# Tuning a minibinder against an archaeal iron-sulfur cluster assembly protein

The target is an iron-sulfur cluster assembly accessory protein from Archaea.

Target sequence: MGKKMNNIITLTPKAVEKAKSFSEKRGGYVKFGIRKGGCSGYMYDIGFAKEVSEGDALVRQDGAEVVVPSGAKEFLRGSTIDYQDSLMGAGFRIQNPNVTKSCKCGHSVK

Starting binder sequence: SSEDEELFYYYLQILKQLYEAGKKDPYVSKKIRLRNNKEYIISVYKNENDDYVLYMRRGNEELYFIADSLEEIARKLLAIR

In silico complex, binder last:
């Protein structure tokens, strides 16, 4: 019951593998955050963090460690992070069950 | 090839323009037609750790690609067939 109490987000196996690869290559952590912007009010802020700041969540899953900034915890809670290798090539995708609409630009969420 | 080099430079110039515009407004995006004749919405920003991030969308497909340089992103765009 409490064994996943720090796992705000869930990573797919491919996302775990890729996050580990990034951390091994660069040191630090892949970061999944948000920032204000766009017509819907928020945008995902995916990037890389050298260290874990006070109040941030360090999510550990299957040997991967990723950061969720303190301001993004509740917005991202319950999200699944995938790493896809599609015809558009490779990259991260966020599947957030709490997002009700993205704006027409395709960049913003709420 | 010469076509690949010209196309690479073309993509790189667009990415540089997007990056500069995005410094003041991270909402900035551009519709771009790639060599596969499909249109994508793209945006580029630099995070706090000096990484470049490409946002890319077409229809219901989207992704975030983390790169070390705009040149790496241009190569990614060139590779889409």
């Amino acid at each position: 019951m409490g064994k996943k109490m720090n796992n705000i987000i869930t990573l797919t196996p491919k996302a775990v593998e890729k996050a580990k690869s990034f951390s091994e290559k660069r040191g630090g952590y892949v970061k999944f955050g948000i920032r204000k912007g766009g017509c819907s009010g928020y945008m995902y802020d995916i990037g890389f963090a050298k260290e874990v700041s006070e109040g941030d969540a360090l999510v550990r899953q299957d040997g991967a460690e990723v950061v969720v900034p303190s301001g993004a915890k509740e917005f991202l809670r319950g999200s699944t992070i995938d790493y896809q290798d599609s015809l558009m090539g490779a990259g991260f995708r966020i599947q957030n069950p709490n997002v009700t609409k993205s704006c027409k630009c395709g960049h913003s969420v709420k | 090839s010469s076509e690949d080099e010209e196309l690479f430079y073309y993509y790189l110039q667009i990415l540089k323009q997007l990056y500069e515009a995005g410094k003041k407004d991270p909402y900035v995006s551009k519709k771009i037609r790639l060599r596969n004749n499909k249109e994508y919405i793209i945006s580029v920003y630099k995070n706090e750790n000096d990484d470049y991030v490409l946002y890319m969308r077409r229809g219901n497909e989207e992704l975030y690609f983390i790169a070390d340089s705009l040149e790496e992103i241009a190569r990614k765009l060139l590779a889409i067939r």

None of these binders has been made or tested, so every structure and outcome here is a prediction.

## Trial 1: E48H

What happens when E48, in a binder loop, becomes histidine? The design ranks about level with the starting sequence, which remains the parent. Glutamate only grazes target K31, and histidine does the same. Opposite charges can attract, but this pair apparently contributes little.

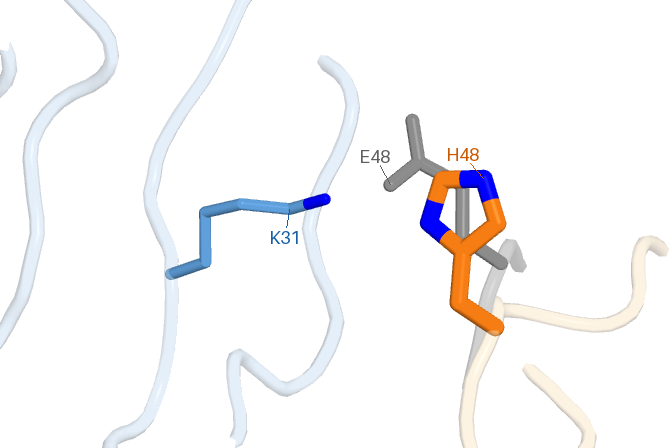
Binder mutation E48H near target K31, with the old side chain gray, the new one orange and target residues blue. Here and below, any dashes link polar atoms that lie close in one sampled model; the text counts only contacts that most of the models share.

## Trial 2: R57Q

How does glutamine compare with R57 in the binder's third strand? It ranks lower and is dropped. Both residues rest against target G106, but only arginine hydrogen-bonds to the backbone of target C105. The shorter glutamine probably cannot reach, and contacts gained elsewhere do not make up the difference.

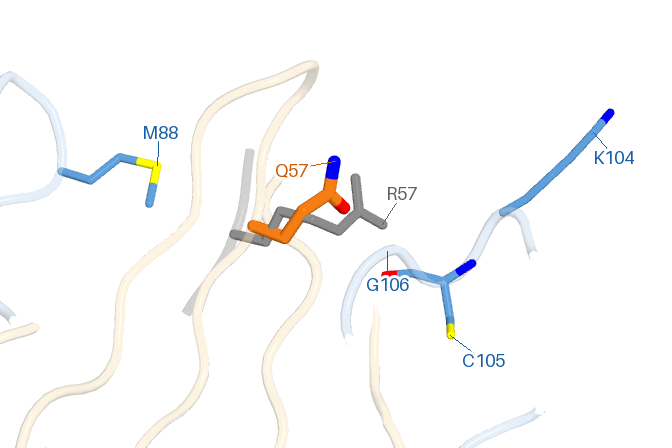
R57Q with target M88, K104, C105 and G106.

## Trial 3: P26K and E62D

What follows from pairing P26K, in a binder loop, with E62D in the fourth strand? Computed binding holds steady, and neither mutation is kept. Lysine, like proline, merely brushes target M43. Aspartate forms a salt bridge with target R93 that glutamate lacked, so an added charge pair need not mean a better design.

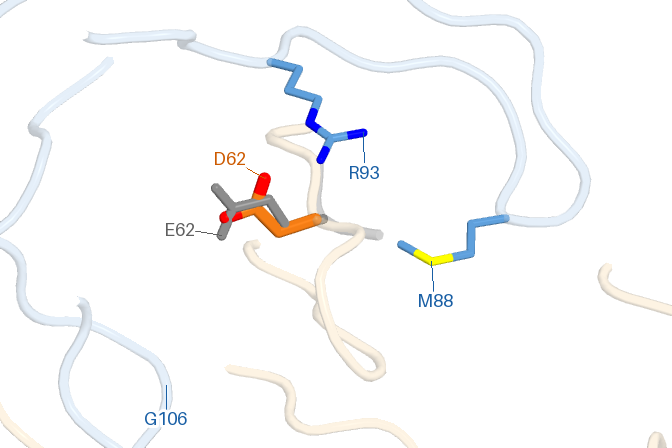
E62D with target M88, R93 and G106.

## Trial 4: N49W, D51L and Y64N

How does the binder fare with N49W and D51L in a loop and Y64N in the fourth strand? It ranks far worse, and the parent sequence stays. No reliable bound arrangement is predicted, so only the old contacts can guide us. Binder N49 lay against target F48, D51 paired with target R26, and Y64 packed against target Y44 and I46. Losing a charge pair and an aromatic ring could both be costly, but the effects cannot be separated.

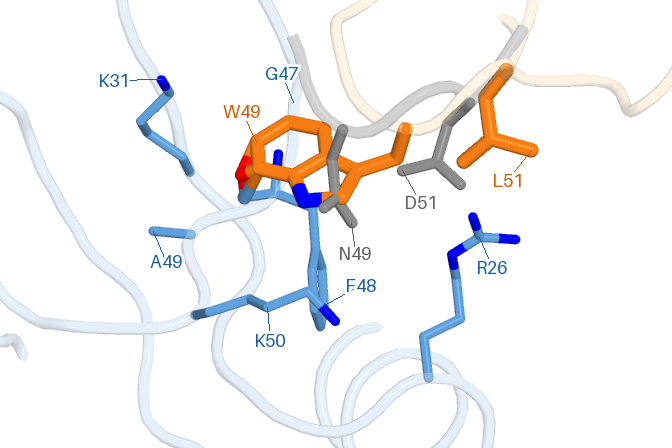
N49W and D51L with target R26, F48, A49 and K50.

## Trial 5: N49S and L63F

What about serine at binder position 49, with phenylalanine at 63 in the fourth strand? The pair underperforms in silico and is discarded. Serine adds a hydrogen bond to the backbone of target F48. Leucine touched target M88 and G91, whereas phenylalanine covers Q84 and G89 through G91 but leaves M88. Binder K76 also loses its hydrogen bonds to the target backbone. Either mutation could be responsible.

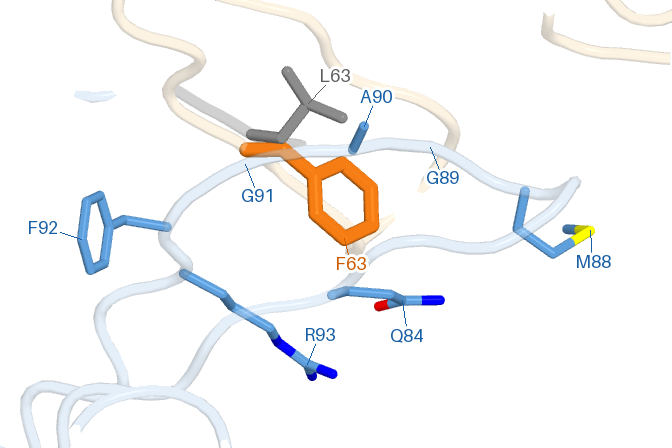
L63F with target Q84, M88, G89, A90 and G91.

## Trial 6: L63W

What does tryptophan do at position 63, with no other mutation? Computed binding goes up sharply, and L63W enters the parent sequence. The indole keeps leucine's contacts with target M88 and G91, extends over Q84, G89, A90 and R93, and hydrogen-bonds to Q84.

Glycine and alanine leave backbone exposed, which plausibly suits a broad, flat ring that also carries a hydrogen-bond donor. Binder K76 loses its bonds to the target backbone here too, so that loss is tolerable.

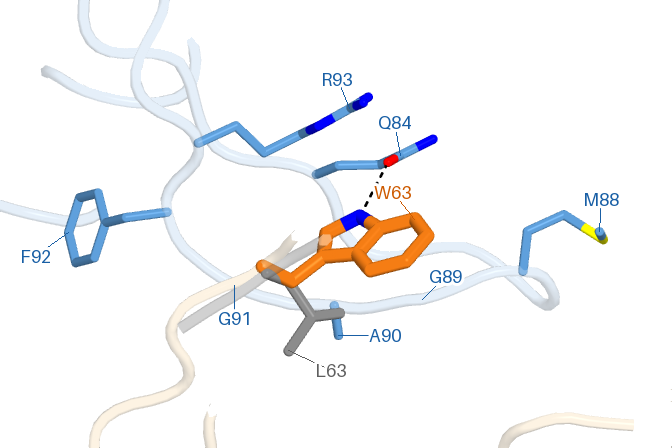
L63W with target Q84, M88 through G91, and R93.

## Trial 7: W63Y

Can tyrosine stand in for that tryptophan? The design ranks far lower, so W63 stays. Tyrosine covers much of the same surface but lacks the hydrogen bond to target Q84 and the packing against M88. Binder E61 and E62 also lose contacts with target R93. An aromatic ring is evidently insufficient: the indole's size and the placement of its donor seem to matter.

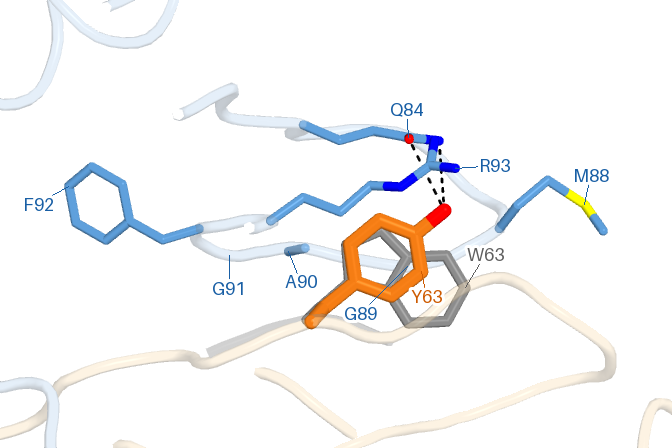
W63Y with target Q84, M88, G91 and R93.

## Trial 8: N47H, D51S and Y64M

Where do the loop mutations N47H and D51S, combined with Y64M, take the design? It underperforms badly in silico and is set aside. The prediction finds no dependable placement for the binder. In the parent, N47 and D51 touch the target only lightly, while Y64 packs against target Y44 and I46 and pairs its backbone with F92. That makes the lost ring a reasonable suspect, although it is not changed alone.

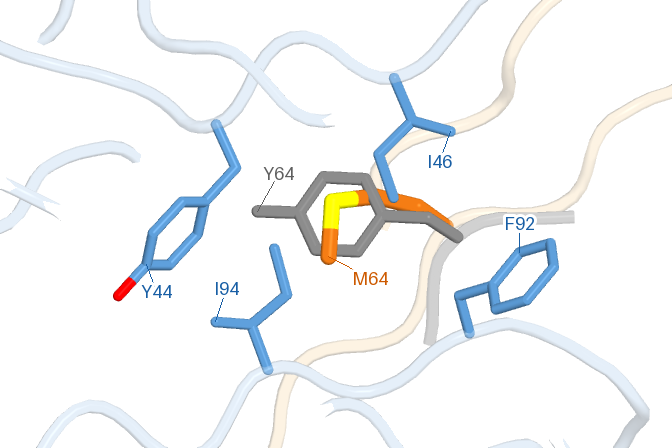
Y64M with target Y44, I46, F92 and I94.

## Trial 9: Y27D, Y40W and I66T

What is the effect of Y27D in a loop, Y40W in the second strand and I66T in the fourth? Computed binding falls steeply, and all are rejected. The complex is too uncertain to show new contacts. Previously, binder Y27 lay on target G38, C105 and H107, Y40 bonded to the backbone of target M88, and I66 nestled against target F22, G47 and F92. Polar replacements at 27 and 66 may spoil packing, or tryptophan may fit poorly at 40.

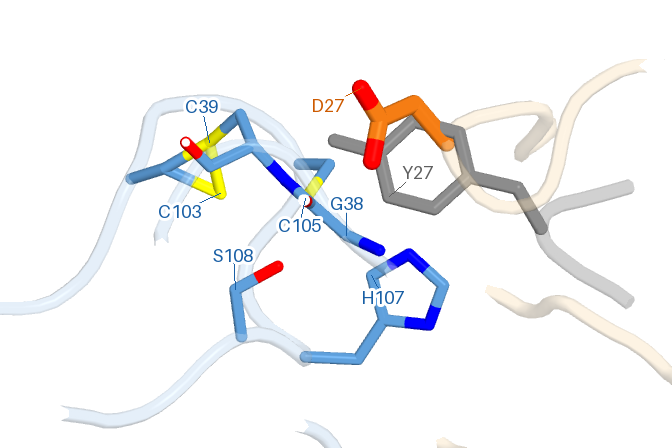
Y27D with target G38, C39, C105 and H107.

## Trial 10: N47S and E48Y

What if the neighbouring loop residues 47 and 48 become serine and tyrosine? The modelled interface improves, and both mutations are carried forward. The old side chains only skimmed the target. Serine now hydrogen-bonds to target D45 and the backbone of I46, while tyrosine packs against target K31, D45 and G47 and bonds to the backbone of D45.

A small hydroxyl residue beside a long aromatic one seems to suit this stretch of strand. Tyrosine makes contacts that histidine did not, but the credit belongs to the pair.

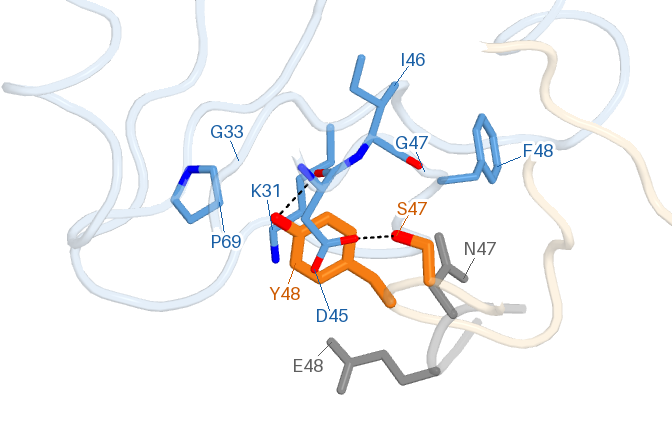
N47S and E48Y with target K31, D45, I46 and G47.

## Trial 11: Y27D and A67V

How does Y27D behave alongside A67V, in the binder's fourth strand? The design ranks far worse than the parent sequence, which is retained. No trustworthy complex emerges. Binder Y27 had packed against target G38 and C105, whereas A67 scarcely reached target R26. Both designs containing Y27D fare very poorly, suggesting that a small charged group cannot replace this ring, though the accompanying mutations leave room for doubt.

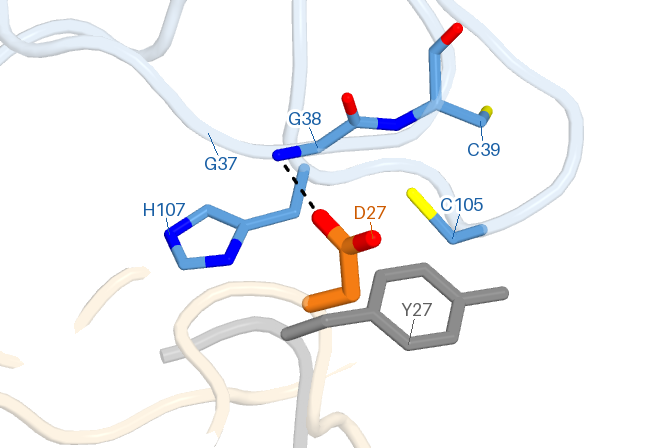
Y27D with target G37, G38, C39, C105 and H107.

## Trial 12: S29D, V53T and E61L

What comes of S29D in a loop, V53T in the third strand and E61L in the fourth? The combination ranks higher and becomes the parent sequence. Aspartate packs against and hydrogen-bonds to target H107, which serine hardly reached. Threonine, similar to valine in shape, adds a hydroxyl that bonds to the backbone of target I46, while binder S47 loses its bond there.

Leucine gives up glutamate's salt bridge with target R93. The new polar contacts may outweigh that loss, but no single mutation can claim the gain.

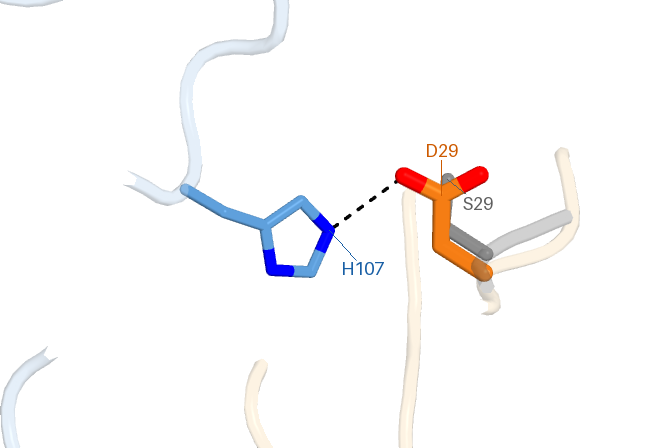
S29D beside target H107.

## Trial 13: K38F

Does phenylalanine at binder position 38, in the second strand, make a difference? The ranking is essentially unchanged, and K38 stays. Neither side chain holds a lasting contact with the target here, so the added hydrophobic surface appears to have nothing to cover.

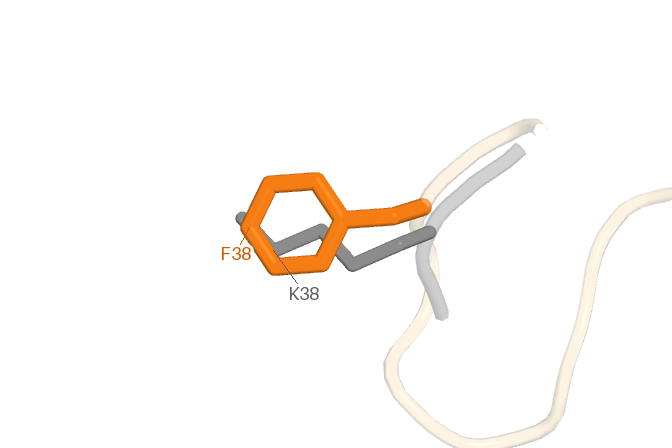
K38F, with no target residue close enough to draw.

## Trial 14: T53V and F65Q

What results from restoring V53 while making F65Q in the fourth strand? The modelled interface deteriorates greatly, and neither mutation is adopted. Valine cannot make threonine's bond to target I46, although binder S47 regains its own. Glutamine keeps phenylalanine's contact with target A90, bonds to its backbone and reaches G91.

However, binder W63 loses its packing against target M88, and I66 against target F92. The phenyl ring may help position its neighbours, but the reversal at 53 could also contribute.

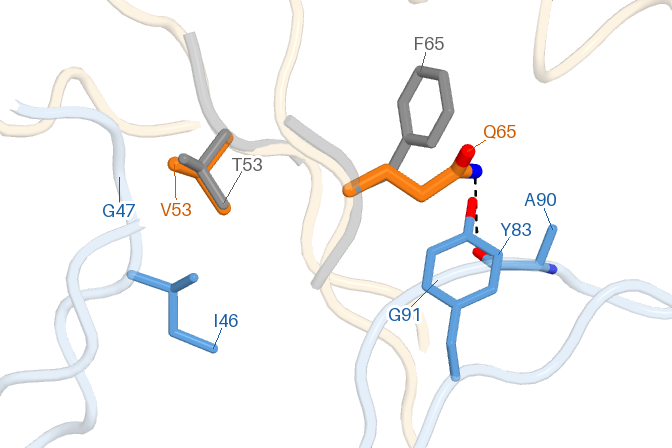
T53V and F65Q with target I46, Y83, A90 and G91.

## Trial 15: F65M

How does methionine alone compare with F65? Computed binding goes down, so phenylalanine remains. Both pack against target A90, so that contact does not explain the drop. Elsewhere, some contacts appear while others vanish, including the salt bridge from binder K76 to target D85. As with glutamine, a flexible chain may support the surrounding structure less well than a rigid ring.

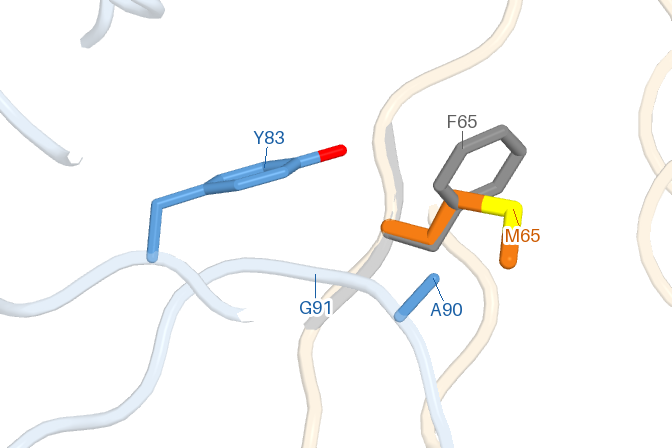
F65M with target Y83, A90 and G91.

## Trial 16: Q17E

What does a negative charge at position 17, in the binder's first helix, do? The design ranks about the same, and the mutation is not kept. Neither glutamine nor glutamate makes steady contact with the target, which probably explains the indifference.

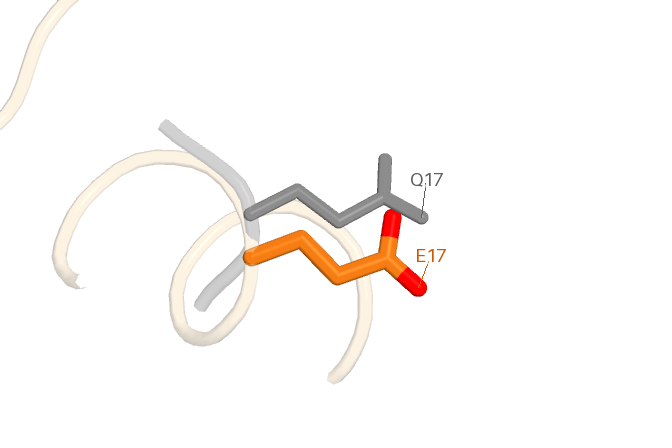
Q17E, with no target residue near enough to show.

## Trial 17: L61A

What happens if binder L61 is trimmed to alanine? Computed binding barely moves, and the parent sequence keeps L61. Leucine only grazes target M88 and R93, and alanine still brushes R93. Leucine's bulk therefore seems an unlikely source of the gain in trial 12.

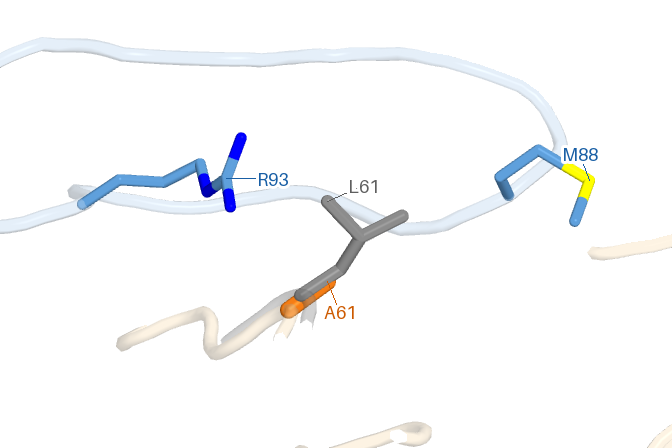
L61A with target M88 and R93.

## Trial 18: W63P

And how does proline do at position 63? It ranks far lower, leaving W63 in place. Of tryptophan's broad footprint, only the contact with target G91 survives, and the hydrogen bond to Q84 is gone. Proline may also distort the strand, consistent with binder E62 losing its backbone bond to target R93.

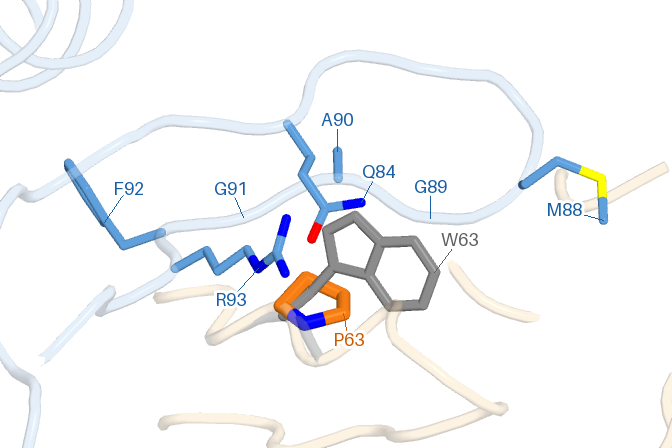
W63P with target Q84, M88 through G91, and R93.

## What this target wants

The best design is the one from trial 12, carrying S29D, N47S, E48Y, V53T, E61L and L63W. It ranks far above the start, and its interface is predicted with confidence.

Final binder sequence: SSEDEELFYYYLQILKQLYEAGKKDPYVDKKIRLRNNKEYIISVYKSYNDDYTLYMRRGNLEWYFIADSLEEIARKLLAIR

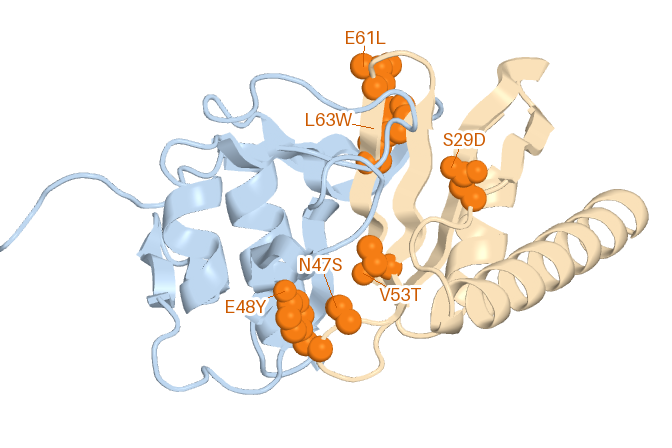
The final complex, with the target pale blue, the binder pale orange and side chains that differ from the start as orange spheres.

The predictions favor a binder whose fourth strand pairs with the target backbone at F92 and R93 and presents large, mostly aromatic side chains. The clearest preference is tryptophan at 63, spanning target M88 through G91 and bonding to Q84. Beside it, phenylalanine is preferred at 65, over target A90. Binder Y64 and I66 cover hydrophobic target residues, including Y44, I46, F22 and F92, though neither was varied alone.

Around that core, the predictions favor S47 with Y48 along target D45 through G47, a hydroxyl at 53 for the backbone of target I46, and aspartate at 29 for target H107, all gained in combinations. They also support keeping R57 to reach target C105 and, less certainly, Y27 against target G38 and C105. Binder D51 and D68 supply negative charge for target R26.

The mutations to avoid, by these predictions, are smaller rings or proline at 63, flexible chains at 65, glutamine at 57 and probably aspartate at 27. Those tried at 17 and 38, and trimming 61, make little difference. An extra hydrogen bond or salt bridge does not guarantee better computed binding, particularly when packing is lost nearby.